# Antibody Fv variants against a DUF2007 domain-containing protein

Target, a DUF2007 domain-containing protein from unclassified Porticoccaceae: MIEVYRGSDYFEAQLLKGLMEQDGLQVFLHGAALQGGLGEVPALGHLSIAVNDADGDLAGEIIRAYERGDFSLGDD

Starting Fv, with heavy (HC) and light (LC) chains each numbered sequentially: VH: QVQLQQWGAGLLKPSETLSLTCAVYGGSHRAFAVSWIRQPPGKGLEWIGEIVYGGSTNYNPSLKSRVTMSVDTSKNQFSLKVSSVTAADTAVYFCARLQMKSGVEMVWGKGTTVTVSS VL: QSVLTQPPSASGTPGQRVSISCSGSSSNIGVHAVWWYQQLPGTAPKLLIFNDNKRPSGVPDRFSGSKSGTSASLAISGLRSEDEADYYCAAWDNSLEKFVFGTGTKVTVL

In silico complex, binder last:
């Protein structure tokens, strides 16, 4: 697994997860209930998205398209 | 220029299923979610859940066993169903569309009043 | 009963600054972004603040948000009669596994 996103906003994390799942990726969203020392990095955000290593490039492309606002409504 | 229009049955008997629809007009981006929020008369706001345009959902755990959200992407229509209603489900139900990129924007429907009679 | 607690009311005269507190915990405000909503009488809520202190387009800069530890604050400077409304903070809560709205604050302009 490879981490492709980290942040502190739950809704943005869920949006990205939904976009990746729409493209058929298996997506792991972590950080909702962190315990111990690993969950104590609040300055970097507590929410992370990980995907299978083979999907890392596609997940990165989806995130970049999202950040540019390139997604549109329609039949595509 | 995003607009939301809401509709559905407003008067229900106990044990019936609440069914509401929210149509999203305008907007140029797929990267949004629709949240459903309710407000009992004279009370605060309660989050019911959300659905991402692609169909992924997350529900309030207190309601999850009774709630289903769906989307018809060909019509940009988002549906909420709440089964086995009681008087505690009487509220104004809002849908709200949240977009996080190309300018953060949240647009709310006008709400649908749902009354569960005895 | 919300885990995000706000004073039930606040008031000021036109031109004054009014602040609204939102008290939470390490399971919500301490680790997650804070949102603020305005609800004018008889209408749907409107987003005022996202990501602790940012304003969406169209929200005037006299509305400001801040966060310290497990508490957040909304400030309204230059209070106007049209600011008379209910105000809600909101955040995700890890323990409850849901998005939670605060108890709400009614702002009155005197």
């Amino acid at each position: 697994m490879i981490e492709v996103y980290r942040g502190s906003d739950y809704f943005e994390a869920q949006l990205l997860k939904g976009l990746m799942e729409q493209d058929g990726l298996q997506v792991f969203l972590h950080g909702a209930a962190l315990q111990g020392g690993l969950g104590e990095v609040p300055a970097l955000g507590h929410l992370s998205i990980a995907v299978n290593d083979a999907d890392g490039d596609l997940a990165g492309e989806i995130i970049r398209a999202y950040e540019r606002g390139d997604f549109s409504l329609g039949d595509d | 220029q995003v607009q939301l229009q809401q509709w559905g049955a407003g008067l229900l008997k106990p044990s019936e299923t609440l069914s509401l629809t929210c149509a999203v007009y305008g907007g140029s981006h797929r990267a949004f979610a629709v949240s459903w929020i309710r407000q009992p008369p004279g009370k605060g706001l309660e989050w019911i859940g959300e659905i991402v345009y692609g169909g992924s959902t997350n529900y309030n755990p207190s309601l999850k066993s009774r709630v289903t959200m769906s989307v018809d992407t060909s019509k940009n229509q988002f549906s909420l169903k709440v089964s086995s209603v009681t008087a505690a489900d009487t509220a104004v139900y809002f849908c709200a569309r949240l977009q996080m990129k190309s300018g953060v924007e949240m647009v709310w429907g006008k709400g649908t009043t749902v009354t569960v009679s005895s | 009963q919300s885990v995000l607690t706000q004073p039930p009311s606040a008031s000021g005269t036109p031109g004054q600054r009014v602040s609204i507190s939102c008290s939470g915990s390490s399971s919500n405000i301490g680790v997650h972004a804070v949102w603020w909503y305005q609800q004018l009488p008889g209408t749907a809520p409107k987003l005022l603040i996202f990501n602790d202190n940012k304003r969406p387009s169209g929200v005037p800069d006299r509305f400001s948000g801040s966060k310290s530890g497990t508490s957040a604050s909304l400030a309204i400077s230059g209070l106007r009669s049209e600011d008379e409304a209910d105000y809600y903070c909101a955040a995700w809560d890890n323990s409850l596994e849901k998005f939670v709205f605060g108890t709400g604050t009614k702002v009155t302009v005197l």

All structures and binding effects were computed rather than measured, and may not hold in an experiment.

1. HC Val52Ile ranked about level with the starting design, which remained the incumbent. Valine and isoleucine both lay against Leu15 and Gly18 on a target helix, so the extra methyl group in CDR-H2 found no new partner. Elsewhere, HC Arg30 stopped packing against target Phe71.

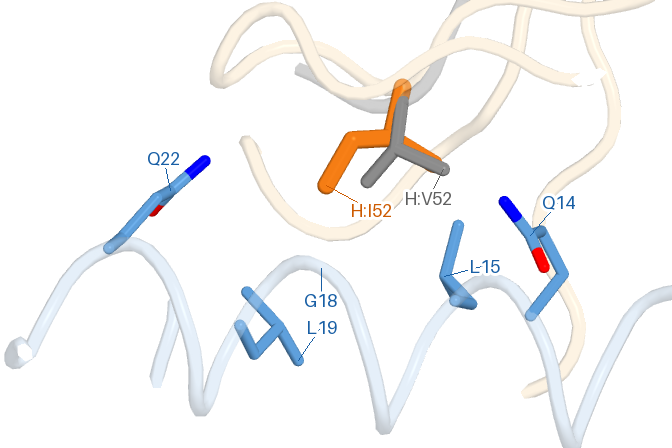
HC Val52Ile near target Leu15 and Gly18, with the old side chain in gray, the new one in orange and target residues in blue. In every panel, a dashed line is a polar contact in that particular model; the text follows the consensus of the predictions, so the two can differ.

2. HC Phe32Tyr/LC Trp92Gln left the modelled interaction essentially unchanged and was not kept. Either ring at HC 32 only grazed target Leu15. In CDR-L3, glutamine preserved tryptophan's contact with target Tyr10 and added a hydrogen bond to the backbone of target Ala32. Other LC contacts formed nearby, while HC Arg30 lost its packing on target Phe71. The new hydrogen bonds may only have offset the smaller nonpolar surface.

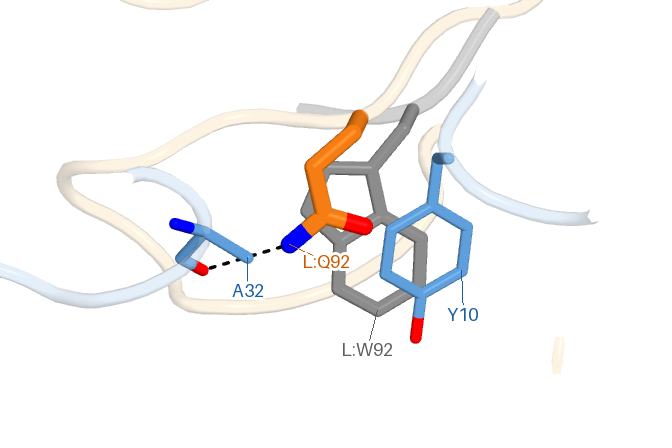
LC Trp92Gln beside target Tyr10 and Ala32.

3. HC Gly26Leu made no appreciable difference to the ranking, and the incumbent stayed. Neither residue at this CDR-H1 position held a lasting contact with the target, so the added hydrophobic side chain apparently had nothing to cover.

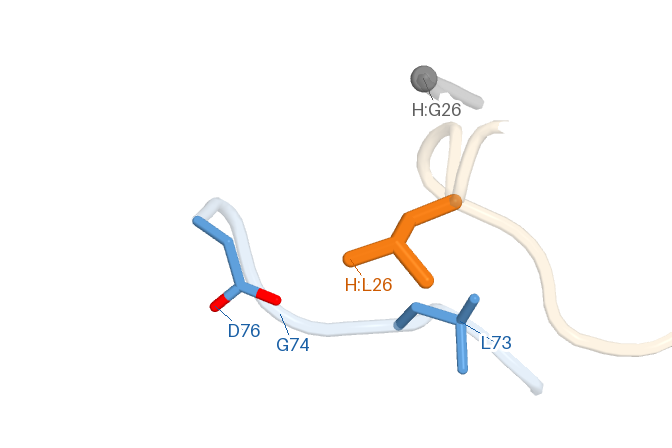
HC Gly26Leu with target Leu73, Gly74 and Asp76, the old binder superimposed on the new pose.

4. HC Met100Ala was predicted to neither stabilize nor destabilize the complex and was set aside. Methionine in CDR-H3 had rested against target Glu12 and Leu15. Alanine kept Leu15 and met target Tyr66 through both packing and a backbone hydrogen bond. These contacts, with new ones from HC Ala31 and LC Trp35, may have compensated for the shorter side chain.

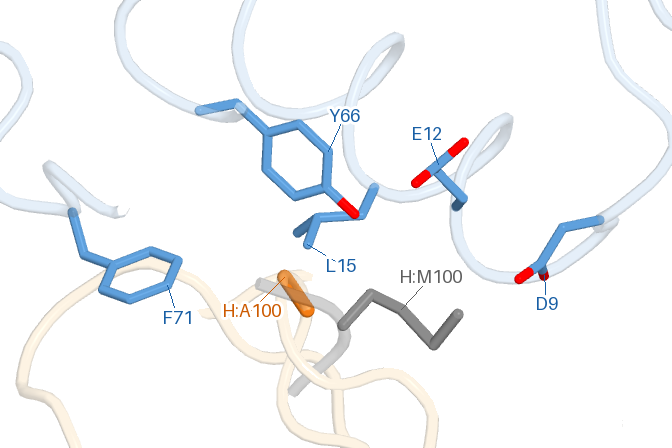
HC Met100Ala among target Glu12, Leu15 and Tyr66.

5. The HC Gly27Asn/Ser102Asp mutant ranked alongside the incumbent and did not replace it. Asparagine, like glycine, merely brushed target Leu73, and aspartate lost serine's marginal contact with target Gly69. Neither new polar group found a partner on the target, although HC His29 gained packing against target Phe71.

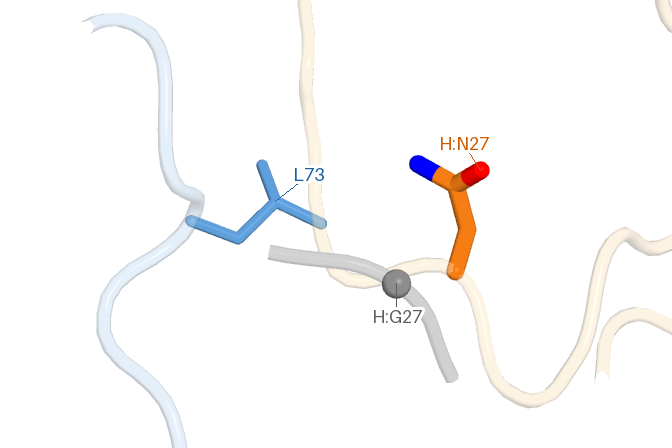
HC Gly27Asn near target Leu73.

6. HC Gly27Ala/Phe32Arg ranked lower and was dropped. The original residues had only skimmed the target, both at Leu73 and the phenylalanine also at Leu15. The mutant could not be placed reliably on the target, so its contacts were unknown. A charge in place of an aromatic ring may have disturbed CDR-H1, but the arginine was not tested alone.

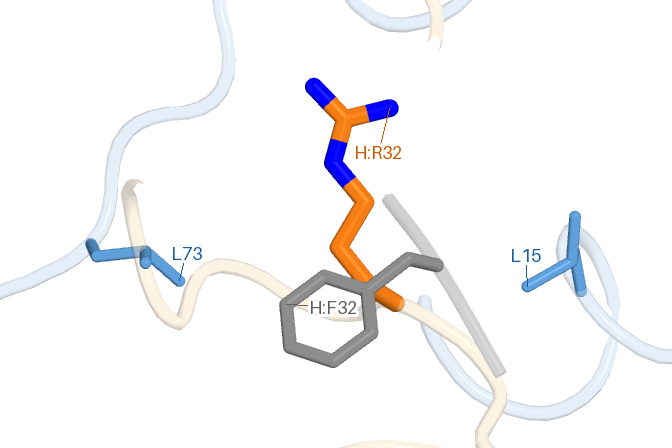
HC Phe32Arg with target Leu15 and Leu73, the mutant superimposed on the earlier design's pose.

7. With LC His32Leu, the modelled interaction got much stronger, and the mutant became the incumbent. Histidine in CDR-L1 had packed against target Leu47, whereas leucine reached both that strand residue and target Ser8. An aliphatic side chain probably suited the nonpolar Leu47 better than a polar ring did. LC Asn51 also gained a hydrogen bond to target Asp9, while HC Arg30 lost its packing and backbone hydrogen bond with target Phe71.

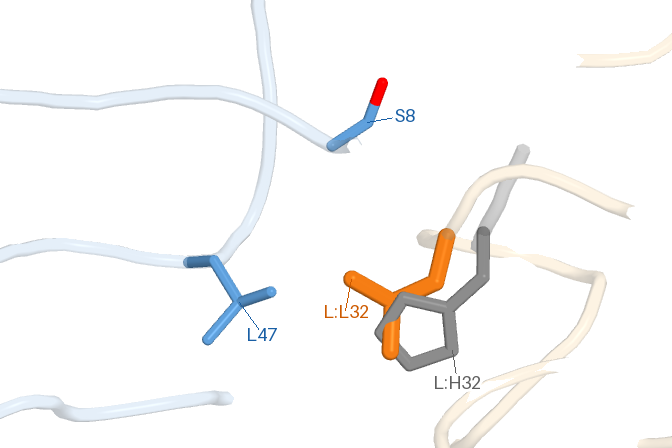
LC His32Leu beside target Ser8 and Leu47.

8. HC Met100Leu/LC Phe99Tyr was predicted to stabilize the complex, and both replacements were carried forward. Methionine had contacted target Leu15 in the incumbent, while leucine lay against target Phe11 and Glu12. Tyrosine retained phenylalanine's contact with Phe11. Closer nonpolar packing around that ring may have helped, though neither replacement could be credited separately. The gain came despite HC Glu50 losing its packing on target Tyr10 and Phe11, and HC Lys101 its salt bridge to target Glu12.

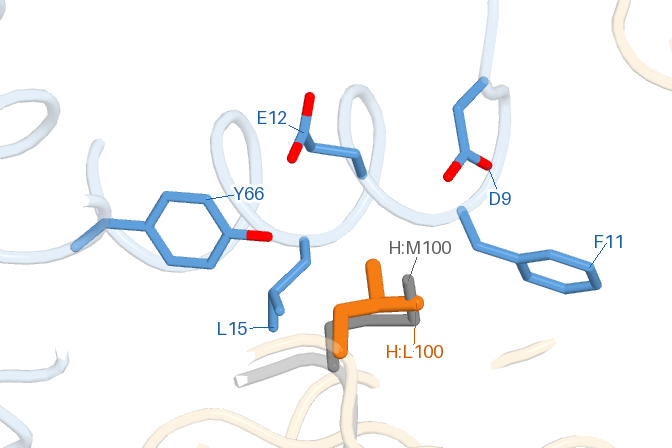
HC Met100Leu among target Phe11, Glu12 and Leu15.

9. HC Val52Leu/LC Trp92Tyr weakened the modelled interaction, so the incumbent stood. Valine had covered target Gln14, Leu15 and Gly18, but leucine met only Leu15. Tyrosine still packed against target Tyr10, while the hydrogen bond from HC Asn58 moved from that residue to target Gln14. Since isoleucine had been tolerated at HC 52, a beta-branched shape may fit this helix better, although the LC replacement could also have contributed.

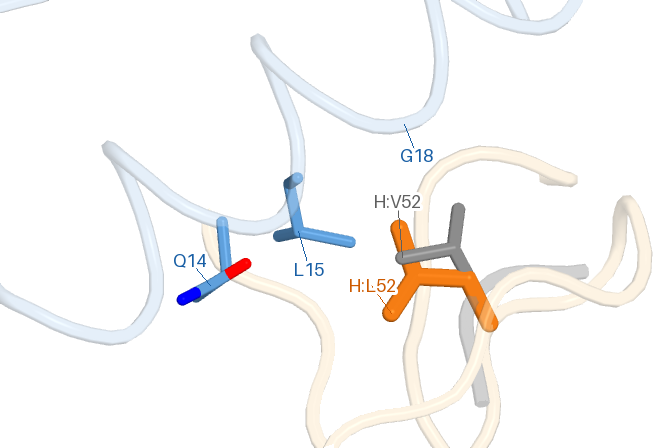
HC Val52Leu with target Gln14, Leu15 and Gly18.

10. For LC Ser27Arg, the ranking hardly moved, and serine was retained. Both side chains made only glancing contact with target Ala33, and the added charge formed no salt bridge with the target. Distant CDR-H1 contacts shifted from target Phe71 toward Leu73 without evident benefit.

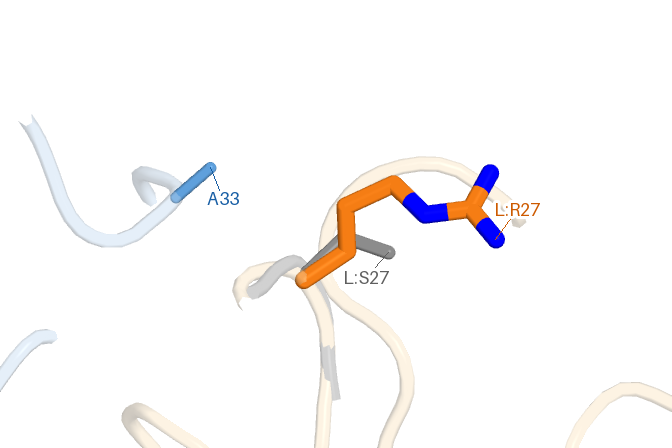
LC Ser27Arg near target Ala33.

11. LC Ala33His ranked about the same as the incumbent and was not adopted. The backbone hydrogen bond to target Ser8 survived, and the ring added packing against target Ser8 and Asp9. This position seemed to contribute mainly through its backbone, which either residue could supply.

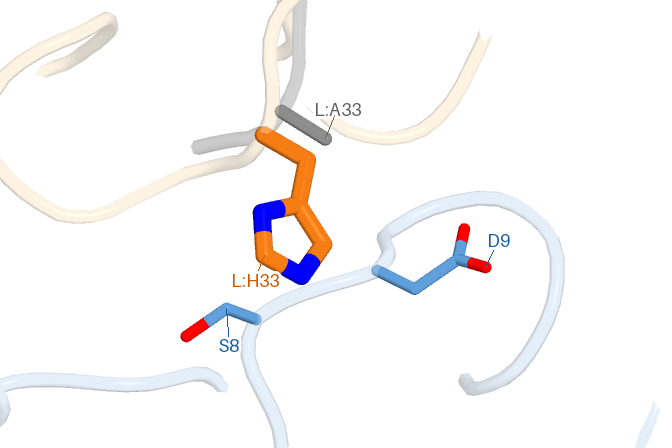
LC Ala33His beside target Ser8 and Asp9.

12. LC Val31Leu/Leu32Met was predicted to destabilize the complex and was discarded. LC 31 stayed against target His46, while methionine kept target Leu47 but exchanged Ser8 for Tyr10. LC Asn94 lost its packing on target Gly31 and Ala32, along with its hydrogen bond to the latter. The longer side chains, singly or together, may have displaced this part of the target from CDR-L3.

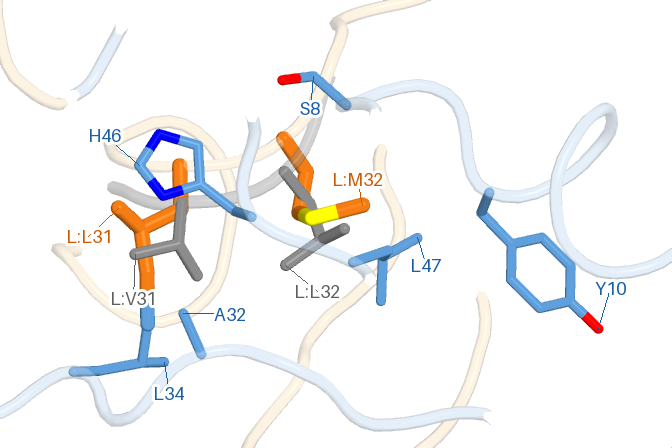
LC Val31Leu/Leu32Met with target Ser8, Tyr10, His46 and Leu47.

13. HC Ser35Asp/Thr57Ile ranked below the incumbent, which was kept. Aspartate, like serine, sat at the fringe of target Phe11, and isoleucine lost threonine's faint contact with target Gln14. HC Glu50 and Leu100 actually gained packing, so the contacts did not explain the result. Partial burial of the new carboxylate was one possible cost.

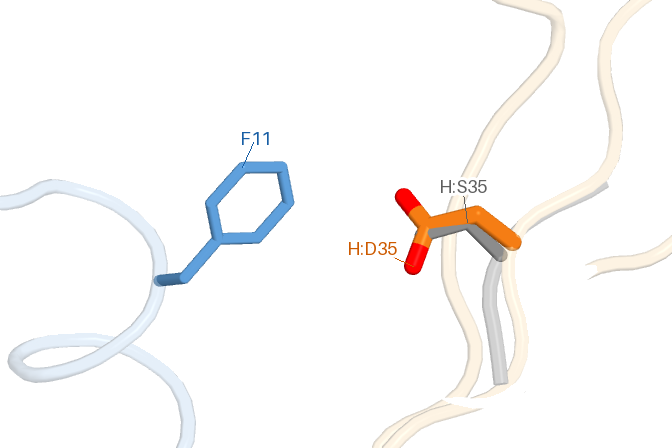
HC Ser35Asp near target Phe11.

14. HC Ser28Trp/Arg30Asn had little effect on predicted stability and was not carried forward. Neither serine nor tryptophan engaged the target consistently. Asparagine gave up arginine's packing against target Phe71, while HC Tyr53 picked up target Leu19. The arginine contact therefore looked dispensable.

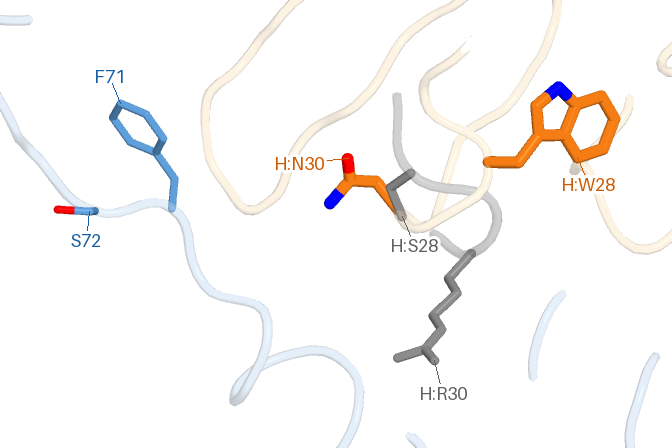
HC Ser28Trp/Arg30Asn with target Phe71 and Ser72.

15. With LC Asn94Thr, the modelled interaction got weaker, and asparagine stayed. It had packed against target Gly31 and Ala32 and hydrogen-bonded to the Ala32 backbone, whereas threonine kept only Gly31. The shorter, branched side chain probably could not reach as the amide had. A restored salt bridge between HC Lys101 and target Glu12 did not make up the loss.

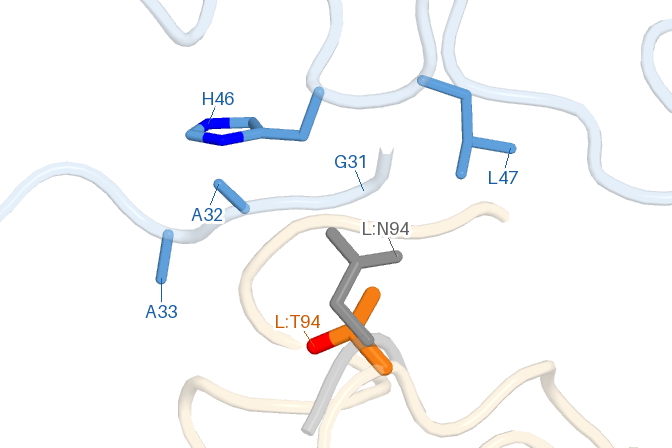
LC Asn94Thr beside target Gly31 and Ala32.

16. HC Ala33Leu/Ser102Pro ranked higher and became the incumbent. Alanine in CDR-H1 had made no stable target contact, but leucine reached target Phe11. HC 102 had no lasting contact before or after. Elsewhere, HC Glu50 packed against target Tyr10, HC Leu100 met target Leu15, and LC Asn51 hydrogen-bonded to target Asp9. Leucine may have filled space beside Phe11 and proline may have stiffened CDR-H3, but their effects were not separated.

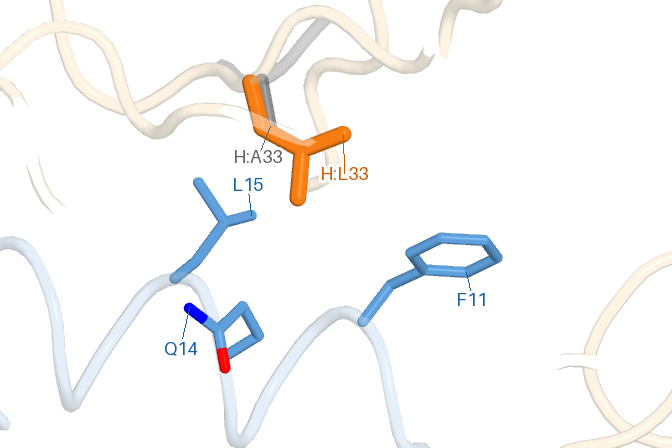
HC Ala33Leu with target Phe11, Gln14 and Leu15.

The best design overall carried HC Ala33Leu/Met100Leu/Ser102Pro and LC His32Leu/Phe99Tyr. It ranked far higher than the start, and its interface was predicted with confidence.

Final sequences: VH: QVQLQQWGAGLLKPSETLSLTCAVYGGSHRAFLVSWIRQPPGKGLEWIGEIVYGGSTNYNPSLKSRVTMSVDTSKNQFSLKVSSVTAADTAVYFCARLQLKPGVEMVWGKGTTVTVSS VL: QSVLTQPPSASGTPGQRVSISCSGSSSNIGVLAVWWYQQLPGTAPKLLIFNDNKRPSGVPDRFSGSKSGTSASLAISGLRSEDEADYYCAAWDNSLEKYVFGTGTKVTVL

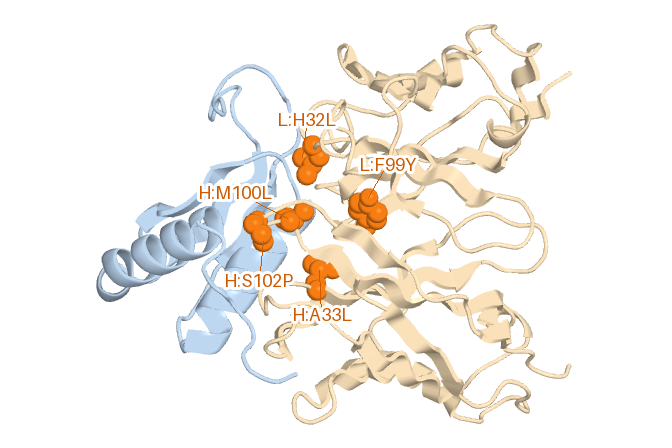
The final complex, with the target in pale blue, the binder in pale orange and side chains that differ from the start as orange spheres.

The predictions favored a largely nonpolar enclosure for target Phe11, formed by HC Leu33, Leu98 and Leu100 with the rings of LC Trp35 and Tyr99. Neighboring target Tyr10 took packing from LC Trp92, where glutamine was tolerated in a double mutant, and hydrogen bonds from HC Glu50 and Asn58. Further along the helix, target Leu15 and Gly18 accepted beta-branched valine or isoleucine at HC 52.

At the target's strands, the models preferred leucine at LC 32 against Leu47, the clearest single gain, and asparagine at LC 94 for its hydrogen bond to the backbone of target Ala32. LC 33 bonded to target Ser8 through its backbone and accepted alanine or histidine.

The predictions argued against threonine at LC 94. On evidence from double mutants only, they also disfavored longer side chains at LC 31 and 32, HC Leu52 paired with LC Tyr92, and the pairs that put a charge at HC 32 or 35. Added bulk at peripheral positions such as HC 26, HC 28 and LC 27 brought no predicted benefit.